Engineer: The target is a response regulatory domain-containing protein.

Target sequence: MSEVPLTAVVDDDEAIREAVQSLIRSAGFRAETFPSAEDFWHAGHLQDTACLIVDVRMPRISGLEFQRQLTAANCPIPLIFITAHGDAEMRARALRAGAVAFLDQPFSDEILLRAAHAALQSSRRGV

Starting minibinder sequence: MPPARRRRREEVIDELMPALSVLMDLKAYGRDHGVEGEPENRRQVRDAEARIRALERELDEVSA

Structure prediction before any mutation:
């Protein structure tokens, strides 16, 4: 049994996903990165991942499509979107489908970390 | 965390968040306008990525 739940960061840009990982870790949370939704699925972390931070704008499987895949798989992992150039329709779809947060640039570290903390607490109680 | 390291962490994050915004915006711009393959867009993205990697390393160091 893990003492610290995993936050998974999914983003196709190495600099972005590693910076977000470092930000999450700097607040005391465990974090790992994945370059795509496909890599996340193949890594086998469904059981220990308690929070997902996902870029909306990814090639092949977008963040919104990944959310759809999680829903179809009955995977209740709380999901936080990050994006640039998001729009109201995109935000509305993400939130209606159950996303914990939809963070359009610019967003503060405080907002991201607060959303991640809330997601991790929700996963703990959702046993 | 000692107060001096906490202050340094906050300073690094204050630089990191705008740098992330710049990189994410550059990548979205390139995608939206079909210029991802253009030398100038590629150069701007590389420069922004290098800036972020430097800040990420600094954050890791101060947060160890």
């Amino acid at each position: 049994m893990s003492e610290v739940p995993l936050t998974a960061v999914v983003d196709d840009d190495e600099a972005i996903r590693e910076a977000v990982q470092s930000l999450i870790r700097s607040a005391g949370f465990r974090a790992e990165t994945f370059p795509s939704a496909e890599d996340f699925w193949h890594a086998g972390h469904l059981q220990d991942t308690a929070c997902l931070i996902v870029d909306v704008r990814m090639p092949r499987i977008s963040g919104l499509e990944f959310q759809r895949q999680l829903t179809a798989a009955n995977c209740p992992i709380p999901l936080i979107f990050i994006t640039a150039h998001g729009d109201a329709e995109m935000r509305a779809r993400a939130l209606r489908a159950g996303a914990v947060a939809f963070l359009d640039q610019p967003f503060s570290d405080e907002i991201l970390l607060r959303a991640a903390h809330a997601a991790l607490q929700s996963s703990r109680r959702g046993v | 965390m000692p107060p001096a390291r906490r202050r340094r962490r906050e300073e690094v994050i204050d630089e990191l968040m705008p740098a992330l915004s710049v990189l994410m915006d550059l990548k979205a711009y390139g995608r939206d306008h079909g210029v991802e393959g253009e030398p100038e867009n590629r150069r701007q993205v590389r420069d922004a990525e290098a800036r972020i990697r430097a800040l990420e390393r600094e954050l890791d160091e101060v947060s160890a």

Analyst: All structures and outcomes here are computed predictions, plausible but not verified by measurement.

Engineer: Does Lys27→Arg make the starting design a better binder?

Analyst: No, it is predicted to be worse. Either side chain, on the binder's first helix, rests against target Asp13 and forms a salt bridge with it, so the contacts don't explain the drop.

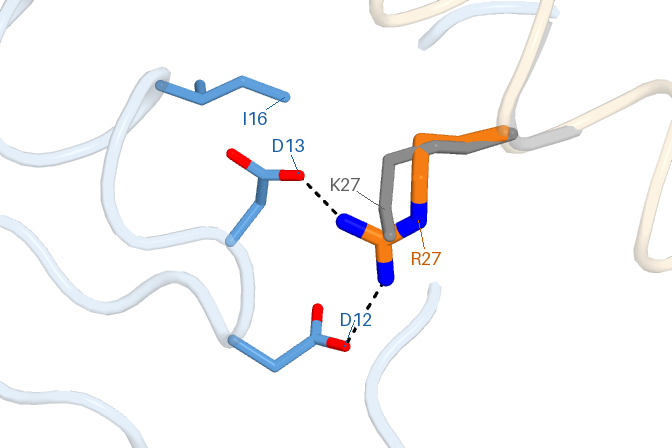
Lys27→Arg near target Asp12, Asp13 and Ile16, with the old side chain gray, the new one orange and target residues blue. These views use one predicted model apiece and draw its polar contacts as dashes; the description keeps to bonds found in a majority of the models.

Engineer: Is the Asp32→Gly candidate affinity-enhancing, affinity-reducing or neutral?

Analyst: Affinity-reducing, in the model. Binder Asp32 makes a salt bridge with target Arg57 and a hydrogen bond to target His85. Glycine loses both and may also loosen the helix.

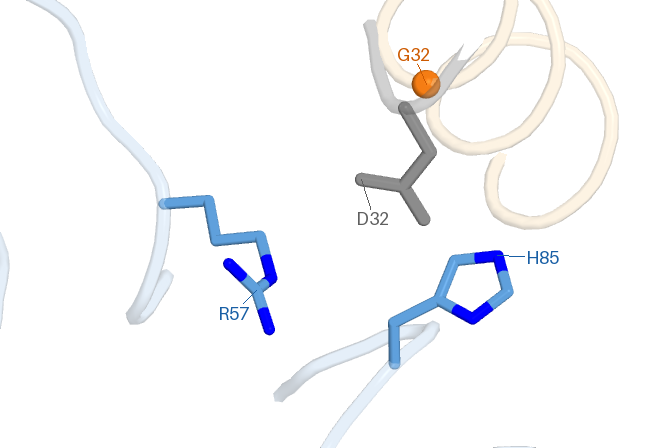
Asp32→Gly beside target Arg57 and His85.

Engineer: With Leu16→Arg and Leu59→Gln, is binding increased, decreased or unchanged?

Analyst: Predicted binding is sharply decreased. Binder Leu16 grazes target Ala19, while Leu59, on the binder's second helix, lies against target Ser22, Leu23 and Ser26. The candidate cannot be placed reliably. Lost hydrophobic packing is plausible, but either substitution could be responsible.

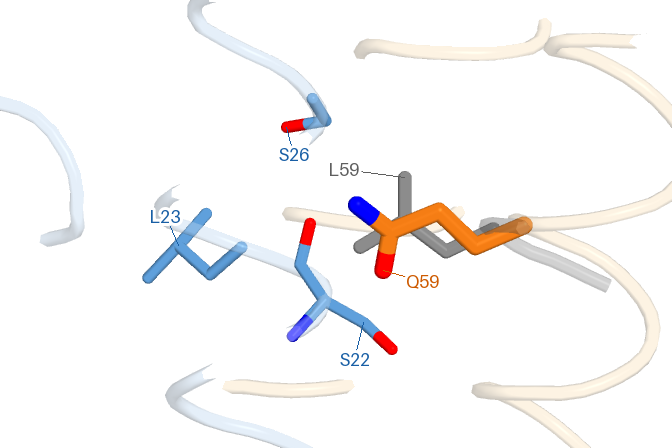
Leu59→Gln overlaid on the working design's pose, near target Ser22, Leu23 and Ser26.

Engineer: Do Arg9→Leu and Met17→His make a better binder?

Analyst: No, a far worse one is predicted, with no dependable binding arrangement. Binder Arg9 hydrogen-bonds to target Ser26, and binder Met17 nestles against target Leu23, Phe107, Ser108 and Asp109. Leucine's side chain cannot hydrogen-bond, and histidine is more polar and rigid than methionine; either could matter.

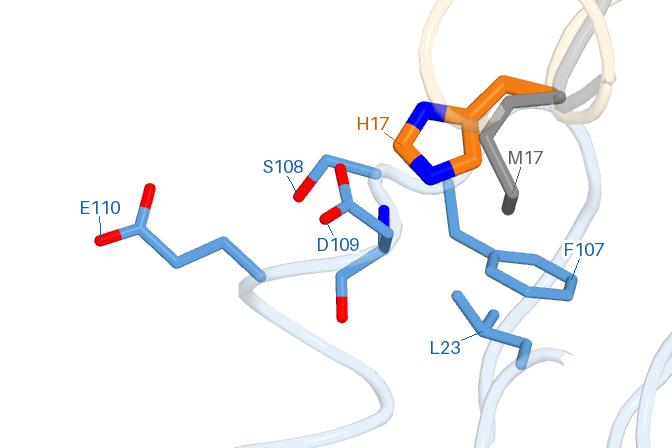
Met17→His overlaid on the working design's pose, near target Leu23, Phe107, Ser108 and Asp109.

Engineer: How would you classify Leu20→Val for affinity?

Analyst: Strongly affinity-reducing, by prediction. Both residues touch target Ile16, though binder Asp60 loses its hydrogen bond to target Ser22. Valine is shorter and less suited to helices, but the contacts hardly explain so large an effect.

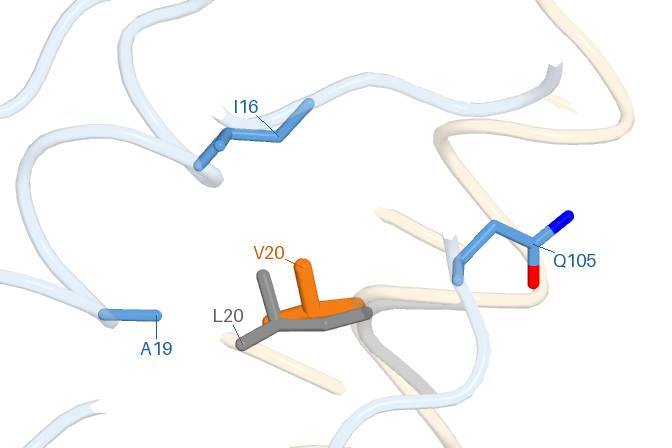
Leu20→Val near target Ile16, Ala19 and Gln105.

Engineer: What do Ala28→Tyr and Asp32→Tyr do to binding?

Analyst: They greatly decrease modelled binding, leaving the binder's placement uncertain. Both original residues contact target His85. Two bulky rings may crowd that loop, and tyrosine cannot replace the salt bridge to target Arg57. The starting sequence remains the working design.

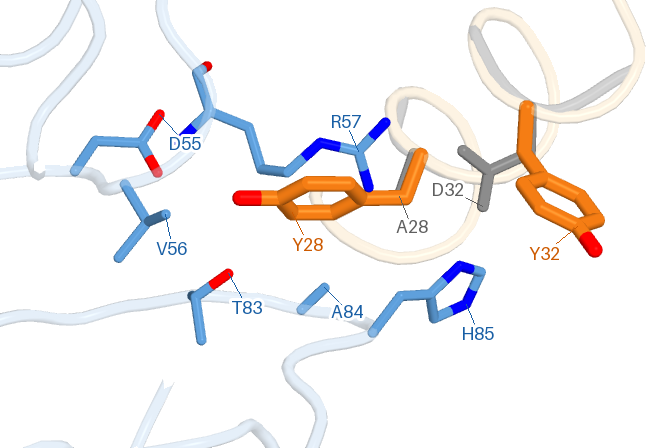
Ala28→Tyr and Asp32→Tyr overlaid on the working design's pose, near target Arg57, Ala84 and His85.

Engineer: Does Glu10→Arg improve the binder?

Analyst: Yes, the prediction says it does. Binder Glu10 has no stable target contact, whereas arginine forms a salt bridge with target Asp109. That pairing probably outweighs a lost hydrogen bond between binder Asp25 and target His85. Arg10 joins the working design.

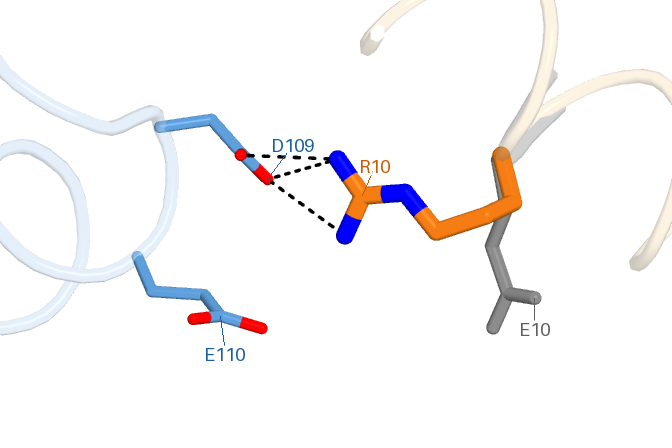
Glu10→Arg beside target Asp109 and Glu110.

Engineer: Is Met17→Glu with Ile52→Leu affinity-enhancing, affinity-reducing or neutral?

Analyst: Markedly affinity-reducing, as computed. Glutamate hydrogen-bonds to the backbone of target Asp109, but brings like charges together and abandons target Leu23 and Phe107. Binder Leu52 retains contact with target Ala15 and adds target Ala19. The glutamate looks unfavorable, though neither substitution is isolated.

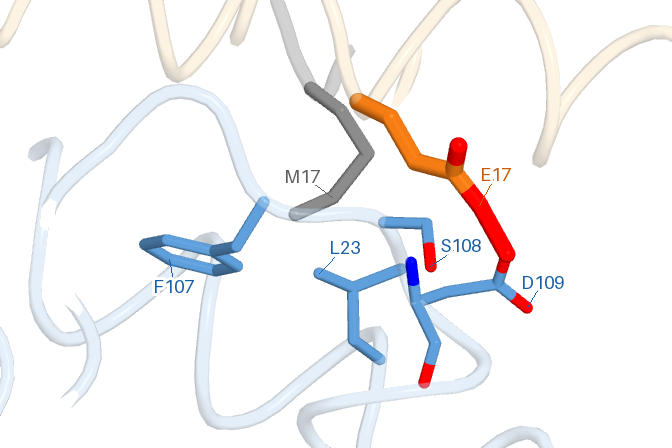
Met17→Glu among target Leu23, Phe107, Ser108 and Asp109.

Engineer: Does Asp14→Arg leave binding increased, decreased or unchanged?

Analyst: Greatly decreased, in the model. Binder Asp14 has no lasting target contact, and arginine only brushes target Asp109. Binder Arg10 loses its salt bridge there, perhaps because another positive charge one helical turn away displaces it.

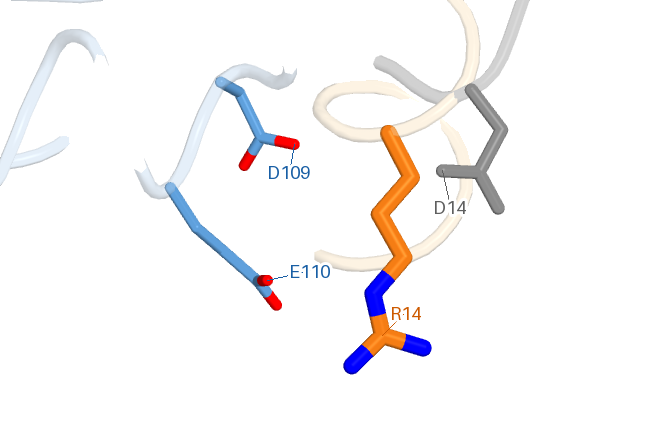
Asp14→Arg near target Asp109 and Glu110.

Engineer: Is the binder better with Lys27→His?

Analyst: No, it is expected to be much worse, and no trustworthy complex emerges. Histidine is shorter and mostly uncharged, so it probably cannot maintain lysine's salt bridge with target Asp13.

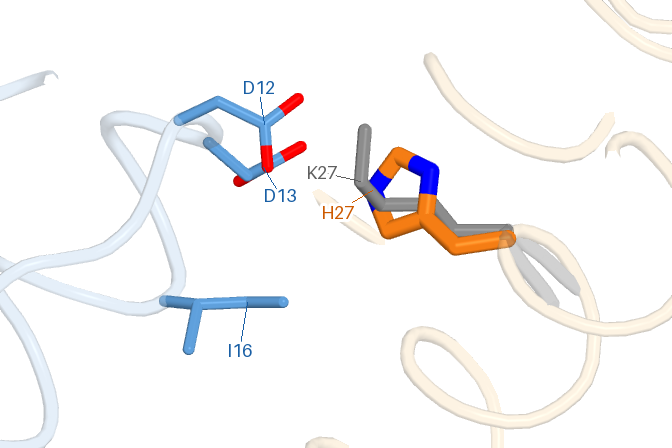
Lys27→His overlaid on the working design's pose, near target Asp12, Asp13 and Ile16.

Engineer: How do you classify Leu20→Tyr with Lys27→Asn for affinity?

Analyst: The prediction is strongly affinity-reducing, with the docking unresolved. Tyrosine may be too large where leucine meets target Ile16, and asparagine lacks the charge to pair with target Asp13. Their effects cannot be separated.

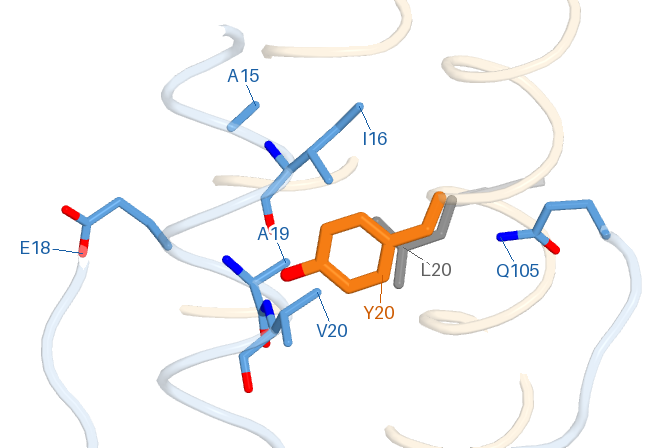
Leu20→Tyr overlaid on the working design's pose, near target Ile16, Ala19 and Gln105.

Engineer: What is the effect of Arg9→Gln and Ile52→Val on binding?

Analyst: Predicted binding increases. Binder Arg9 hydrogen-bonds to the backbone of target Ser26, a residue that glutamine only skims here. Valine keeps isoleucine's contact with target Ala15. These contacts don't explain the gain or show which substitution provides it. Both enter the working design.

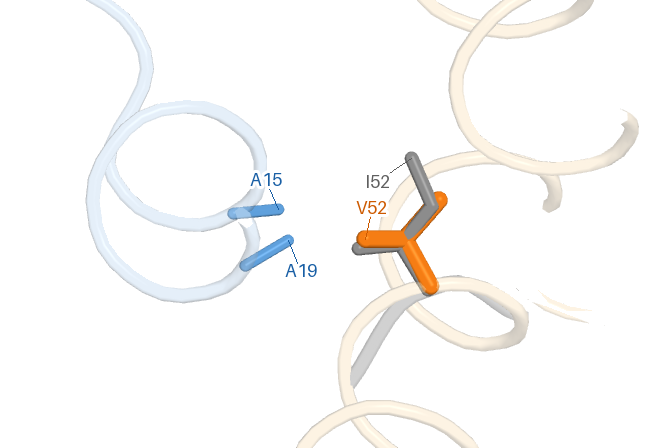
Ile52→Val beside target Ala15 and Ala19.

Engineer: Does Glu56→Ala make a better binder?

Analyst: Yes, according to the model. Binder Glu56 hydrogen-bonds to target Ser22 but sits against the similarly charged target Glu18. Alanine still touches that glutamate, presumably without the repulsion, and bonds to the serine through its backbone. Binder Leu16 and Leu20 also gain contact with target Ala19. Ala56 is carried forward.

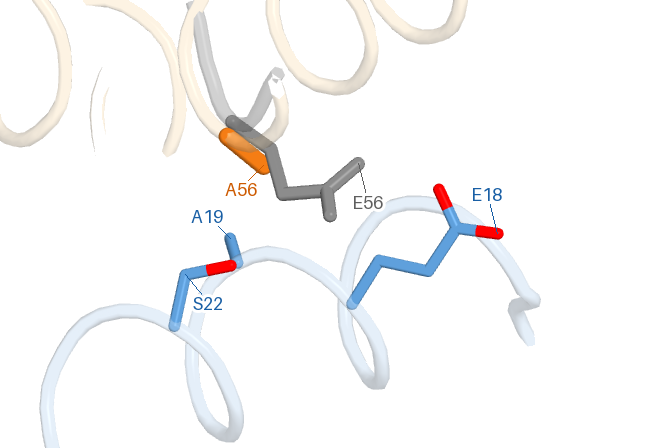
Glu56→Ala near target Glu18, Ala19 and Ser22.

Engineer: Is Val52→Phe affinity-enhancing, affinity-reducing or neutral?

Analyst: Severely affinity-reducing, by prediction. The ring keeps valine's contact with target Ala15 and reaches target Ala19, but binder Leu16 and Leu23 lose their packing against target Ala19 and Ile16, respectively. The added bulk may push neighboring contacts apart.

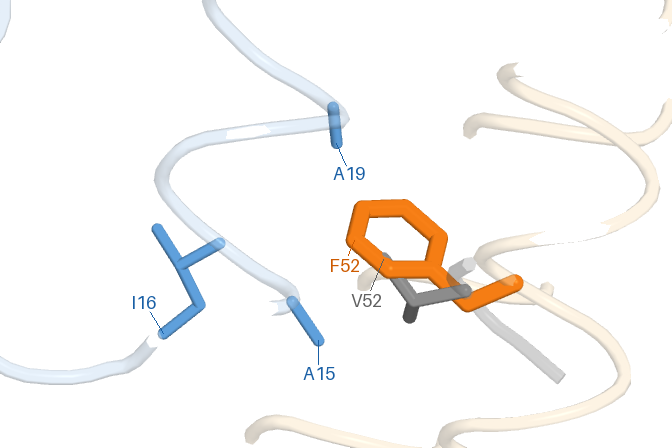
Val52→Phe near target Ala15, Ile16 and Ala19.

Engineer: Is binding increased, decreased or unchanged with Arg31→Tyr?

Analyst: About unchanged, as modelled. In the working design, Arg31 forms a salt bridge with target Asp12 and a hydrogen bond to the backbone of target Arg57. Tyrosine instead leans on target Arg57 and Met58, while binder Lys27 switches from target Asp13 to target Asp11, Asp12 and Asp55, possibly compensating. The working design keeps Arg31.

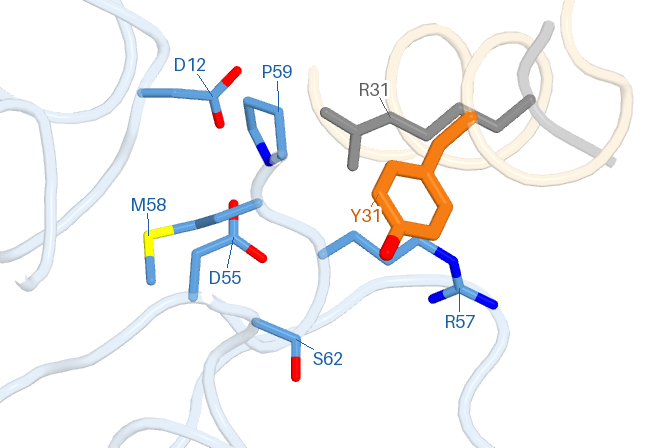
Arg31→Tyr near target Asp12, Asp55, Arg57 and Met58.

Engineer: Do Met17→Val and Ser63→Gln improve the binder?

Analyst: No, predicted binding is much the same. Valine preserves contact with target Leu23 and Asp109 but loses target Phe107 and Ser108. Glutamine, like serine, touches target Ser26, and adds a hydrogen bond to its backbone. The changes may offset each other, and neither is kept.

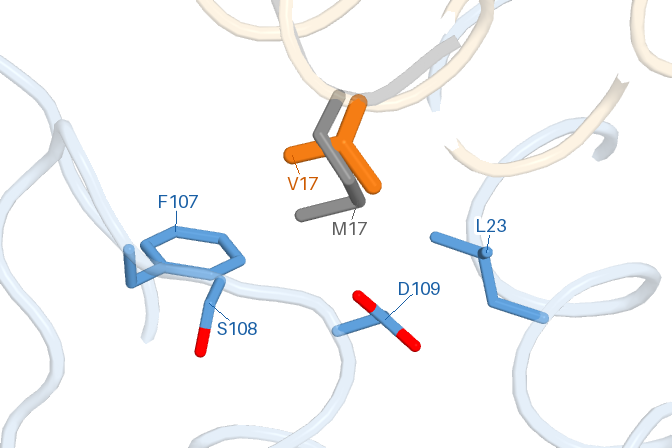
Met17→Val near target Leu23, Phe107, Ser108 and Asp109.

Engineer: Which design comes out best?

Analyst: The one carrying Arg9→Gln, Glu10→Arg, Ile52→Val and Glu56→Ala. It is predicted to bind far better than the start, with a confidently modelled interface.

Final sequence: MPPARRRRQREVIDELMPALSVLMDLKAYGRDHGVEGEPENRRQVRDAEARVRALARELDEVSA

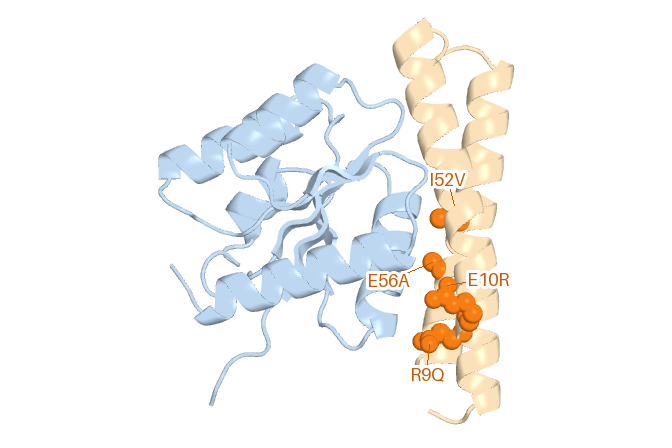
The whole final complex, with the target pale blue, the binder pale orange and side chains differing from the start as orange spheres.

Engineer: What does this target want from a binder?

Analyst: The predictions favor a hydrophobic center. Binder Leu20, Leu23 and Met24 cover target Ile16, while binder Ile13, Leu16, Met17 and Leu59 surround target Leu23. Binder position 20 prefers leucine even to valine. Position 17 appears to suit nonpolar side chains, although its substitutions all come paired with others.

Around that center, they favor complementary charges: binder Arg10 with target Asp109, binder Lys27 with target Asp13, and binder Asp32 with target Arg57. Even arginine falls short of lysine at binder position 27, whereas position 31 accepts arginine or tyrosine. On the binder's second helix, compact Val52 and Ala56 suit the surface around target Ala15 and Glu18.

On the binder, the predictions argue against an acid at position 56, a large ring at 52, arginine at 14 alongside Arg10, and paired tyrosines at 28 and 32.